Student: An aspartate on this target, a HEAT repeat-containing protein from Hyphomicrobiales, meets both the side chains and the backbone of a designed nanobody.

The target sequence is: MRAVAAETIGKIGQVSVRTALTVALNDSYWQVRQKALQSLGKLRFRGAVAAIIPFLDDELPSLRKDAAAALGEIADPSARDVLVARARDDDPDVRKTVSWALQQIAAR

The starting nanobody is: QLQLVESGGGLVQAGGSMRLSCAASGSIAYLFMGWHRQAPGKQRELVAAIFLGNTNYDDSVKGRFTISRDNTKNTVYLQMNSLKVEDTAVYYCARLYGSTLRAGYWGQGTQVTVSS

A model of the two together, with the target as the first chain:
């Protein structure tokens, strides 16, 4: 009884958190968007890949870097081509993170 | 920075159609691109945006305008059907930023005039 209830509460909690983080990607403050990207990556939420990809073309290098990191943590192959397009980003931290993310995708 | 050159504007009767083109000086395949317009005495407003297979439209043009692109020609298009006098504006091709769709830069613009 308690083990099944705990598992159910955990699953409900994950859905709420995933929904809230996806909504936070559209927040007006870039710092909230940044934390949402980082959290979606840590959760390895494949359902967020399409929502993360636009941030690879953000004007802020820190958001581009965090989007690449999240995509690498998730490691969904659907992000491979868009990450390749960012391999020569103007920002060196973005380039490094894109390279790492591509390695994570290739390792699957 | 890409150079953006708009073409295809002109005079058209209400109810008519027109296609605008935007030639980019380099690859647009993985960039947010779009169209803004500025009517006389009004602020510039986003009309349409495209990224990969996804499109976004202002409510005033949904169902009438279609944004598309040809990555082999580095060209963005705006097909405008069922034109109205209120669509009269200078139309700008724009390089947008993905998280906000804010215009980073745009071309010189092309005039579209819709007569009744």

What surrounds that aspartate, and how do we know?

Tutor: Every structure and every effect on binding here comes from a model that predicts and rates the interface, so nothing is measured. With residues numbered sequentially along each chain, rather than by an antibody scheme, the aspartate is D57. It lies in a helical part of the target with I53, P54 and F55, just before a loop carrying D58 and E59. The site also takes in a helical patch of D81, V82, A85 and R86. The binder's CDR1 reaches both helical regions, CDR2 covers I53 and P54, and CDR3 runs along the acidic residues. Each mutant is compared with the baseline, the best design up to that point.

Student: The first edit is S99H, in the binder's CDR3. The serine rests against the target's F55 and hydrogen-bonds to D58. What does histidine do?

Tutor: It is predicted to be harmless but no improvement, so the baseline keeps serine. H99 lies against the target's N26, R33 and F55, without the bond to D58. The wider contact may roughly repay the lost hydrogen bond.

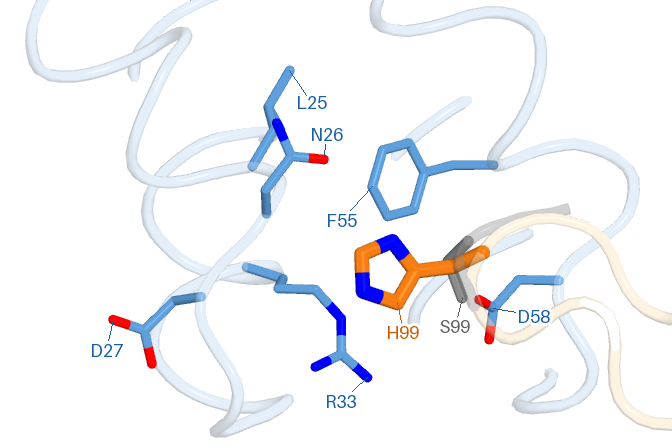
S99H is shown with the old side chain in gray, the new one in orange and target residues, including N26, R33, F55 and D58, in blue. These views use one predicted model apiece and draw its polar contacts as dashes; some don't hold up in repeat predictions, and the text doesn't count them.

Student: In CDR2, the binder's L52 only grazes the target's I53. How does L52M fare?

Tutor: This mutant is superior by the score and becomes the baseline. M52 also just brushes I53, so the contacts don't explain the gain.

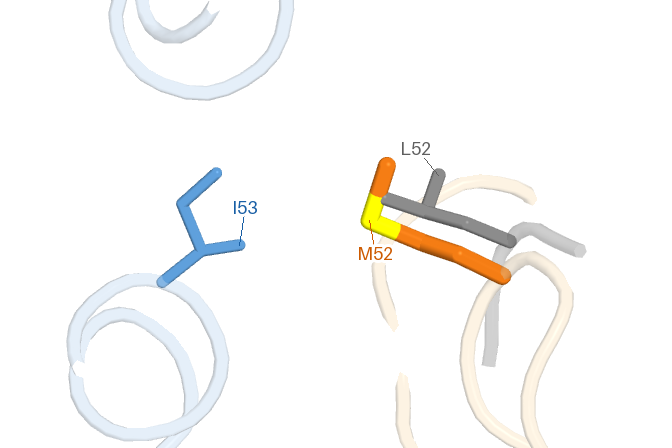
L52M is shown beside the target's I53.

Student: The binder's R95, in CDR3, forms a salt bridge with D57 but also sits near the target's positively charged R86. What about R95H?

Tutor: It is predicted to impair binding severely, and R95 stays. The mutant has no reliable placement on the target, so there are no new contacts to read. Histidine is shorter and mostly neutral, and losing the salt bridge probably costs more than any relief from R86 is worth.

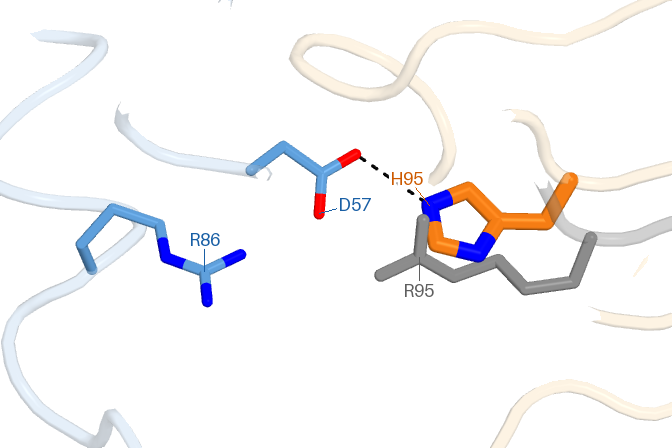
R95H is shown with the target's D57 and R86.

Student: And R95N, which puts an amide in place of that same salt-bridging arginine?

Tutor: That is also far inferior by the score, with no dependable model of the complex. Asparagine can form hydrogen bonds, but it is short and uncharged. Both replacements suggest that this position needs a positive charge with the reach to meet D57.

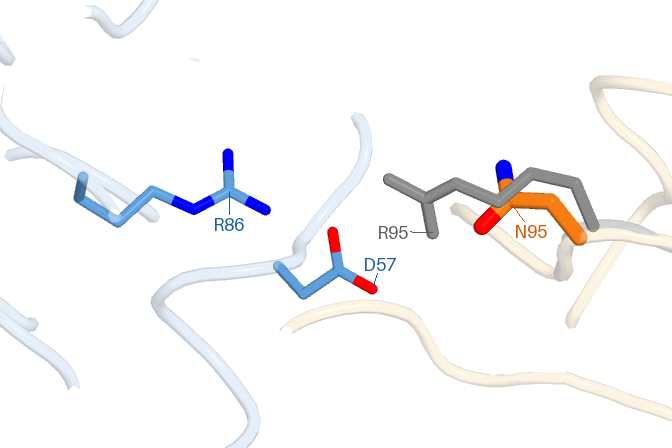
R95N is laid onto the earlier design's pose, near the target's D57 and R86.

Student: In CDR1, the binder's F32 lies against the target's P54 and D57, with a backbone hydrogen bond to D57. What happens with F32R, so close to an acid?

Tutor: The edit is predicted to be very harmful and is dropped. How this mutant would sit is uncertain. A flexible, charged chain may be a poor substitute for a flat ring against proline, even with an opposite charge nearby.

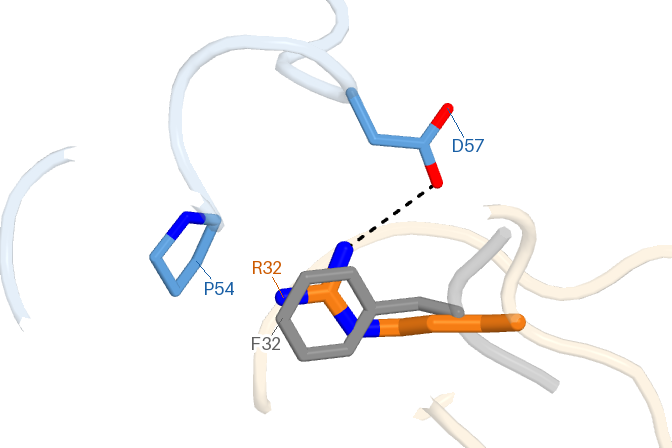
F32R is shown with the target's P54 and D57.

Student: The binder's F51, in CDR2, covers the target's I53 and P54. What does F51S do?

Tutor: It is predicted to impair binding greatly, so F51 remains. No convincing bound arrangement emerges. Isoleucine and proline offer a nonpolar surface, which a small, polar serine would probably leave uncovered.

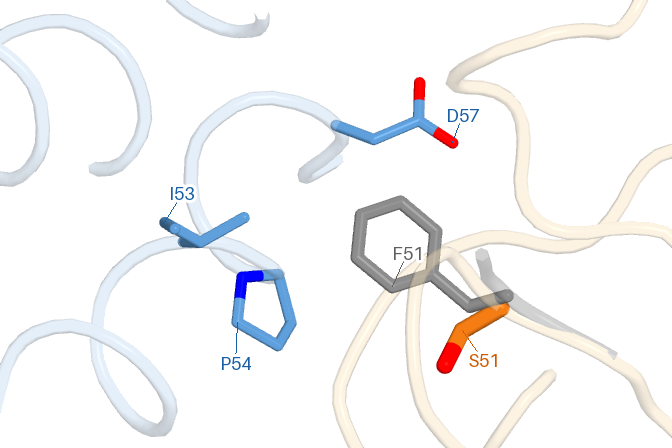
F51S is laid onto the earlier design's pose, with the target's I53, P54 and D57.

Student: Back at the binder's F32, on P54 and D57, F32M keeps the side chain nonpolar. How does it compare?

Tutor: By the score it is far inferior, and the baseline is unchanged. Its position on the target is too uncertain to interpret. Hydrophobic character alone seems insufficient here, which points to the shape of the side chain.

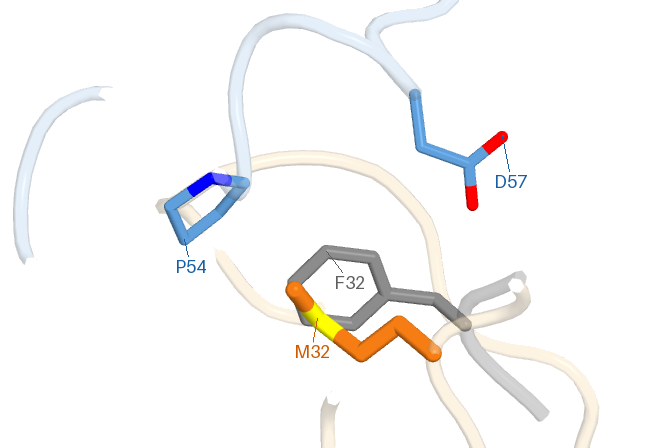
F32M is shown beside the target's P54 and D57.

Student: What if F32H replaces the phenylalanine that touches P54 and D57?

Tutor: That is predicted to improve binding, and H32 joins M52 in the baseline. Histidine keeps the contact with both target residues and the backbone hydrogen bond, while adding a hydrogen bond to D57. The likely advantage is a ring that is flat enough to suit the proline and polar enough to suit the aspartate.

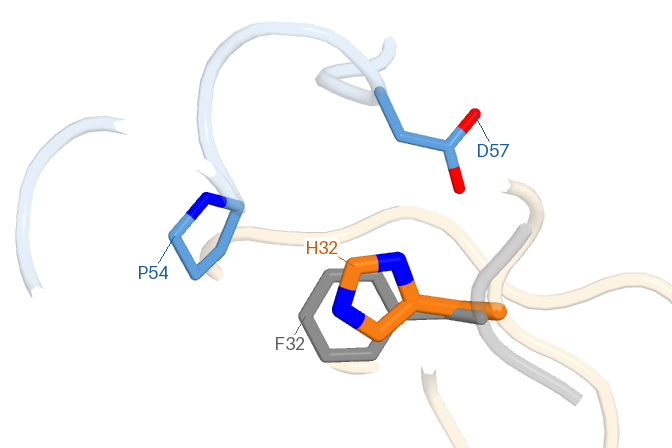
F32H is shown with the target's P54 and D57.

Student: In this baseline the binder's Y30, in CDR1, leans on the target's V82 and A85. What comes of Y30V?

Tutor: The mutant is far inferior by the score, so tyrosine stays. V30 still touches V82 and A85 and adds the target's R86, while the binder's M52 gains contact with V82. Those contacts don't account for the drop, though a small, branched side chain may cover the helix less well than a broad ring.

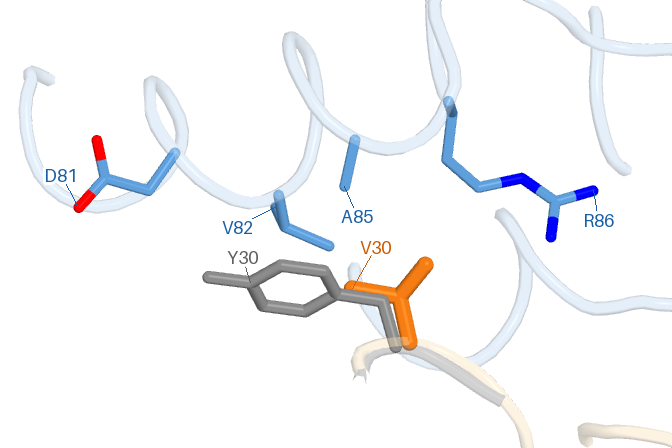
Y30V is shown with the target's D81, V82, A85 and R86.

Student: Leucine is larger than valine. How does Y30L do in the tyrosine's place on V82 and A85?

Tutor: It too is predicted to be very harmful and is not kept. L30 meets the same target residues, and the binder's M52 again reaches V82. Touching the same neighbors evidently doesn't guarantee the same fit. Tyrosine's ring or its hydroxyl may supply something that these aliphatic side chains lack.

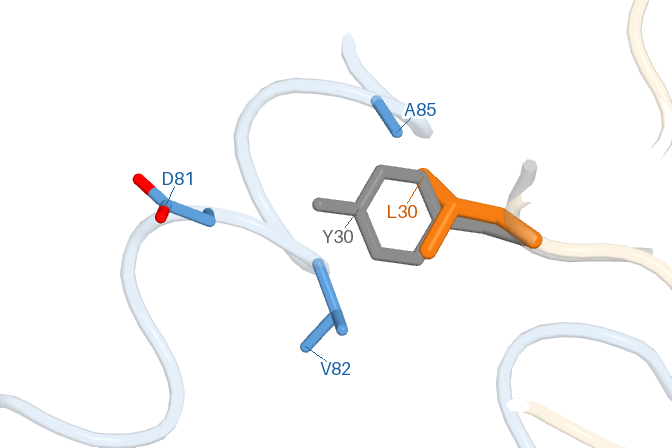
Y30L is shown beside the target's D81, V82 and A85.

Student: The binder's Y97, in CDR3, rests against the target's E59. What is the effect of Y97R?

Tutor: The two designs are about level by the score, and the baseline retains Y97. R97 keeps the contact with E59 and forms a salt bridge to it. Elsewhere, however, the binder's G98 loses its backbone hydrogen bond to D57, and its S99 comes away from the target's F55. The new charge pair seems to be offset by a poorer fit along the loop.

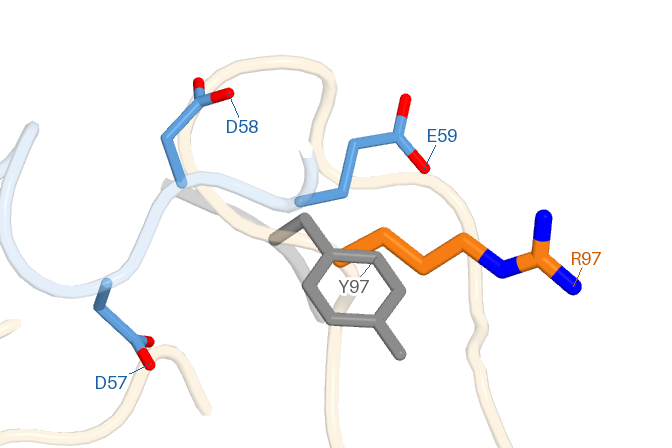
Y97R is shown with the target's D57, D58 and E59.

Student: So the binder's S99 still touches F55 and hydrogen-bonds to D58. What about S99P?

Tutor: Proline is predicted to be helpful, and the baseline now carries it along with H32 and M52. P99 gives up the bond to D58 and nestles against the target's P54 and F55. Its nonpolar ring probably suits that patch, and its restricted backbone may steady CDR3. Together with S99H, this suggests that the bond to D58 can be traded for other contacts.

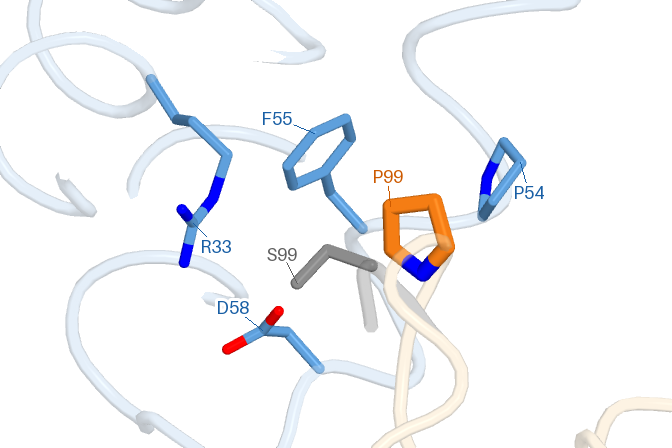
S99P is shown with the target's R33, P54, F55 and D58.

Student: The binder's H32 lies against P54 and hydrogen-bonds to D57. H32K offers that aspartate a full positive charge. What follows?

Tutor: It is predicted to impair binding sharply, so histidine remains. The complex can't be modelled with confidence. Lysine, arginine and methionine are all flexible chains, and their shared outcome supports the idea that position 32 needs an aromatic ring.

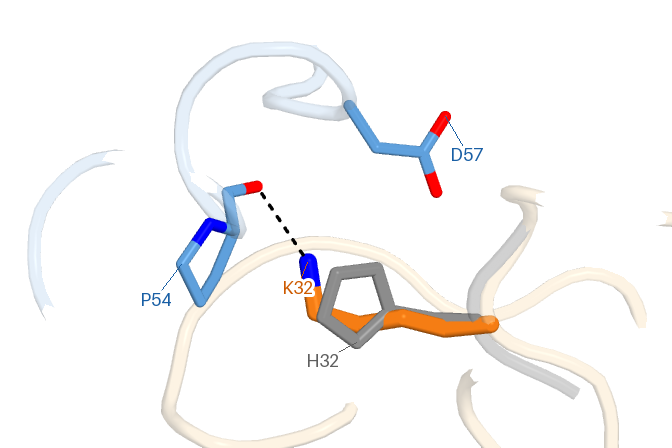
H32K is shown beside the target's P54 and D57.

Student: In CDR3, the binder's G98 makes a backbone-to-backbone hydrogen bond with D57. How does G98D turn out?

Tutor: It is far inferior by the score and is set aside, with no trustworthy pose to inspect. The edit would bring a negative charge close to the target's D57, D58 and E59, so repulsion is plausible. A side chain might also crowd the close approach of the two backbones.

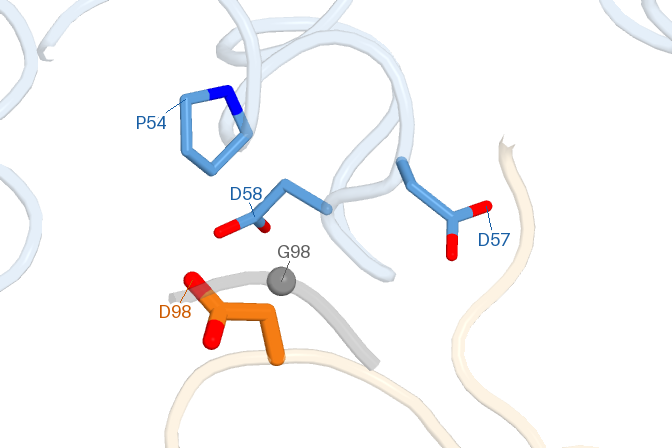
G98D is shown with the target's P54, D57 and D58.

Student: In the current baseline, the binder's Y30 touches the target's D81 as well as V82 and A85. What does Y30T, which keeps a hydroxyl, do?

Tutor: The edit is predicted to be very harmful, and Y30 is retained. T30 instead contacts the target's R86 and hydrogen-bonds to it, including through the backbone. The binder's M52 gains contact with V82, and its R95 is no longer close to R86. These changes sound favorable, but apparently they can't replace the tyrosine lying across D81, V82 and A85.

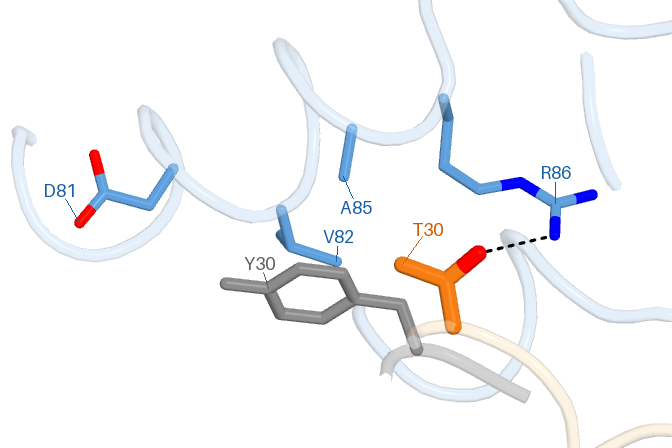
Y30T is shown with the target's D81, V82, A85 and R86.

Student: What about G98N, an uncharged replacement for the binder's glycine that bonds to the backbone of D57?

Tutor: That mutant is inferior by the score, so glycine stays. N98 only skims the target's P54, F55 and D58, and the backbone bond to D57 is gone. The binder's P99 also leaves P54 and F55 for the target's R33. Even a neutral side chain appears to displace the loop, so charge is probably only part of the trouble with G98D.

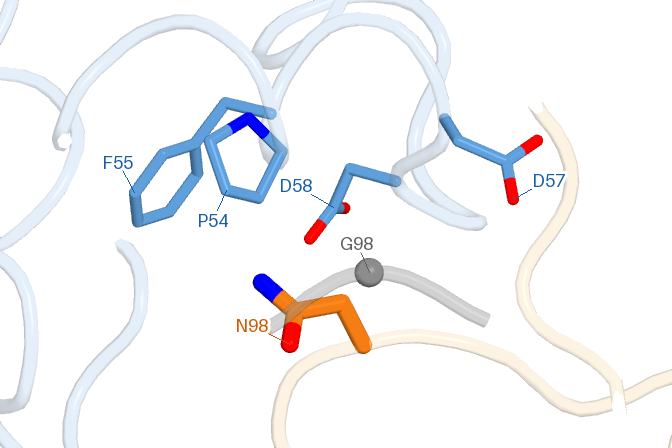
G98N is shown with the target's P54, F55, D57 and D58.

Student: Which design comes out best overall?

Tutor: It is F32H+L52M+S99P, which is far superior to the start by the score and has a confidently predicted interface.

Its sequence is: QLQLVESGGGLVQAGGSMRLSCAASGSIAYLHMGWHRQAPGKQRELVAAIFMGNTNYDDSVKGRFTISRDNTKNTVYLQMNSLKVEDTAVYYCARLYGPTLRAGYWGQGTQVTVSS

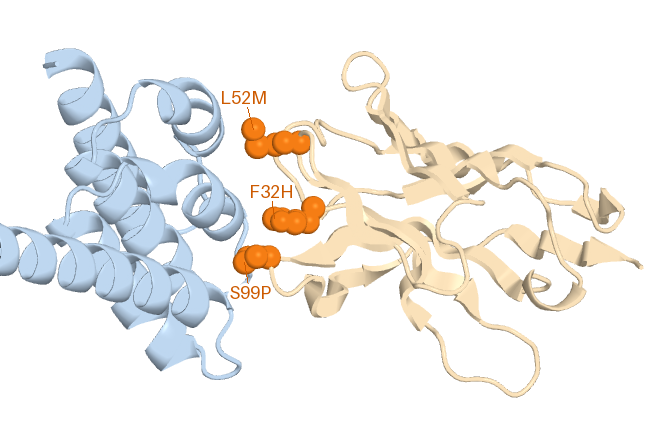
The final complex is shown with the target in pale blue, the binder in pale orange and the side chains that differ from the start as orange spheres.

Student: What does this target want from a binder, then?

Tutor: The predictions favor a binder built around the target's D57. That means a long, positive arginine at binder position 95 for the salt bridge, and glycine at 98 to let the backbones meet. Position 32 favors an aromatic ring, preferably histidine, which lies against P54 while hydrogen-bonding to D57.

Around that center, they favor rings on the target's helical surfaces: the binder's F51 on I53 and P54, P99 on P54 and F55, and Y30 across D81, V82 and A85. Methionine is preferred to leucine at 52, for no clear structural reason. Beside the target's E59, position 97 accepts tyrosine or arginine, and the binder's R102 forms a salt bridge that no mutant tests.

The predictions argue against flexible chains at 32, smaller nonaromatic residues at 30 or 51, short neutral residues at 95, and an added side chain at 98, especially an acidic one. They also suggest that a new salt bridge or hydrogen bond brings no net gain here when it costs the backbone bond to D57 or the tyrosine's cover of the helix.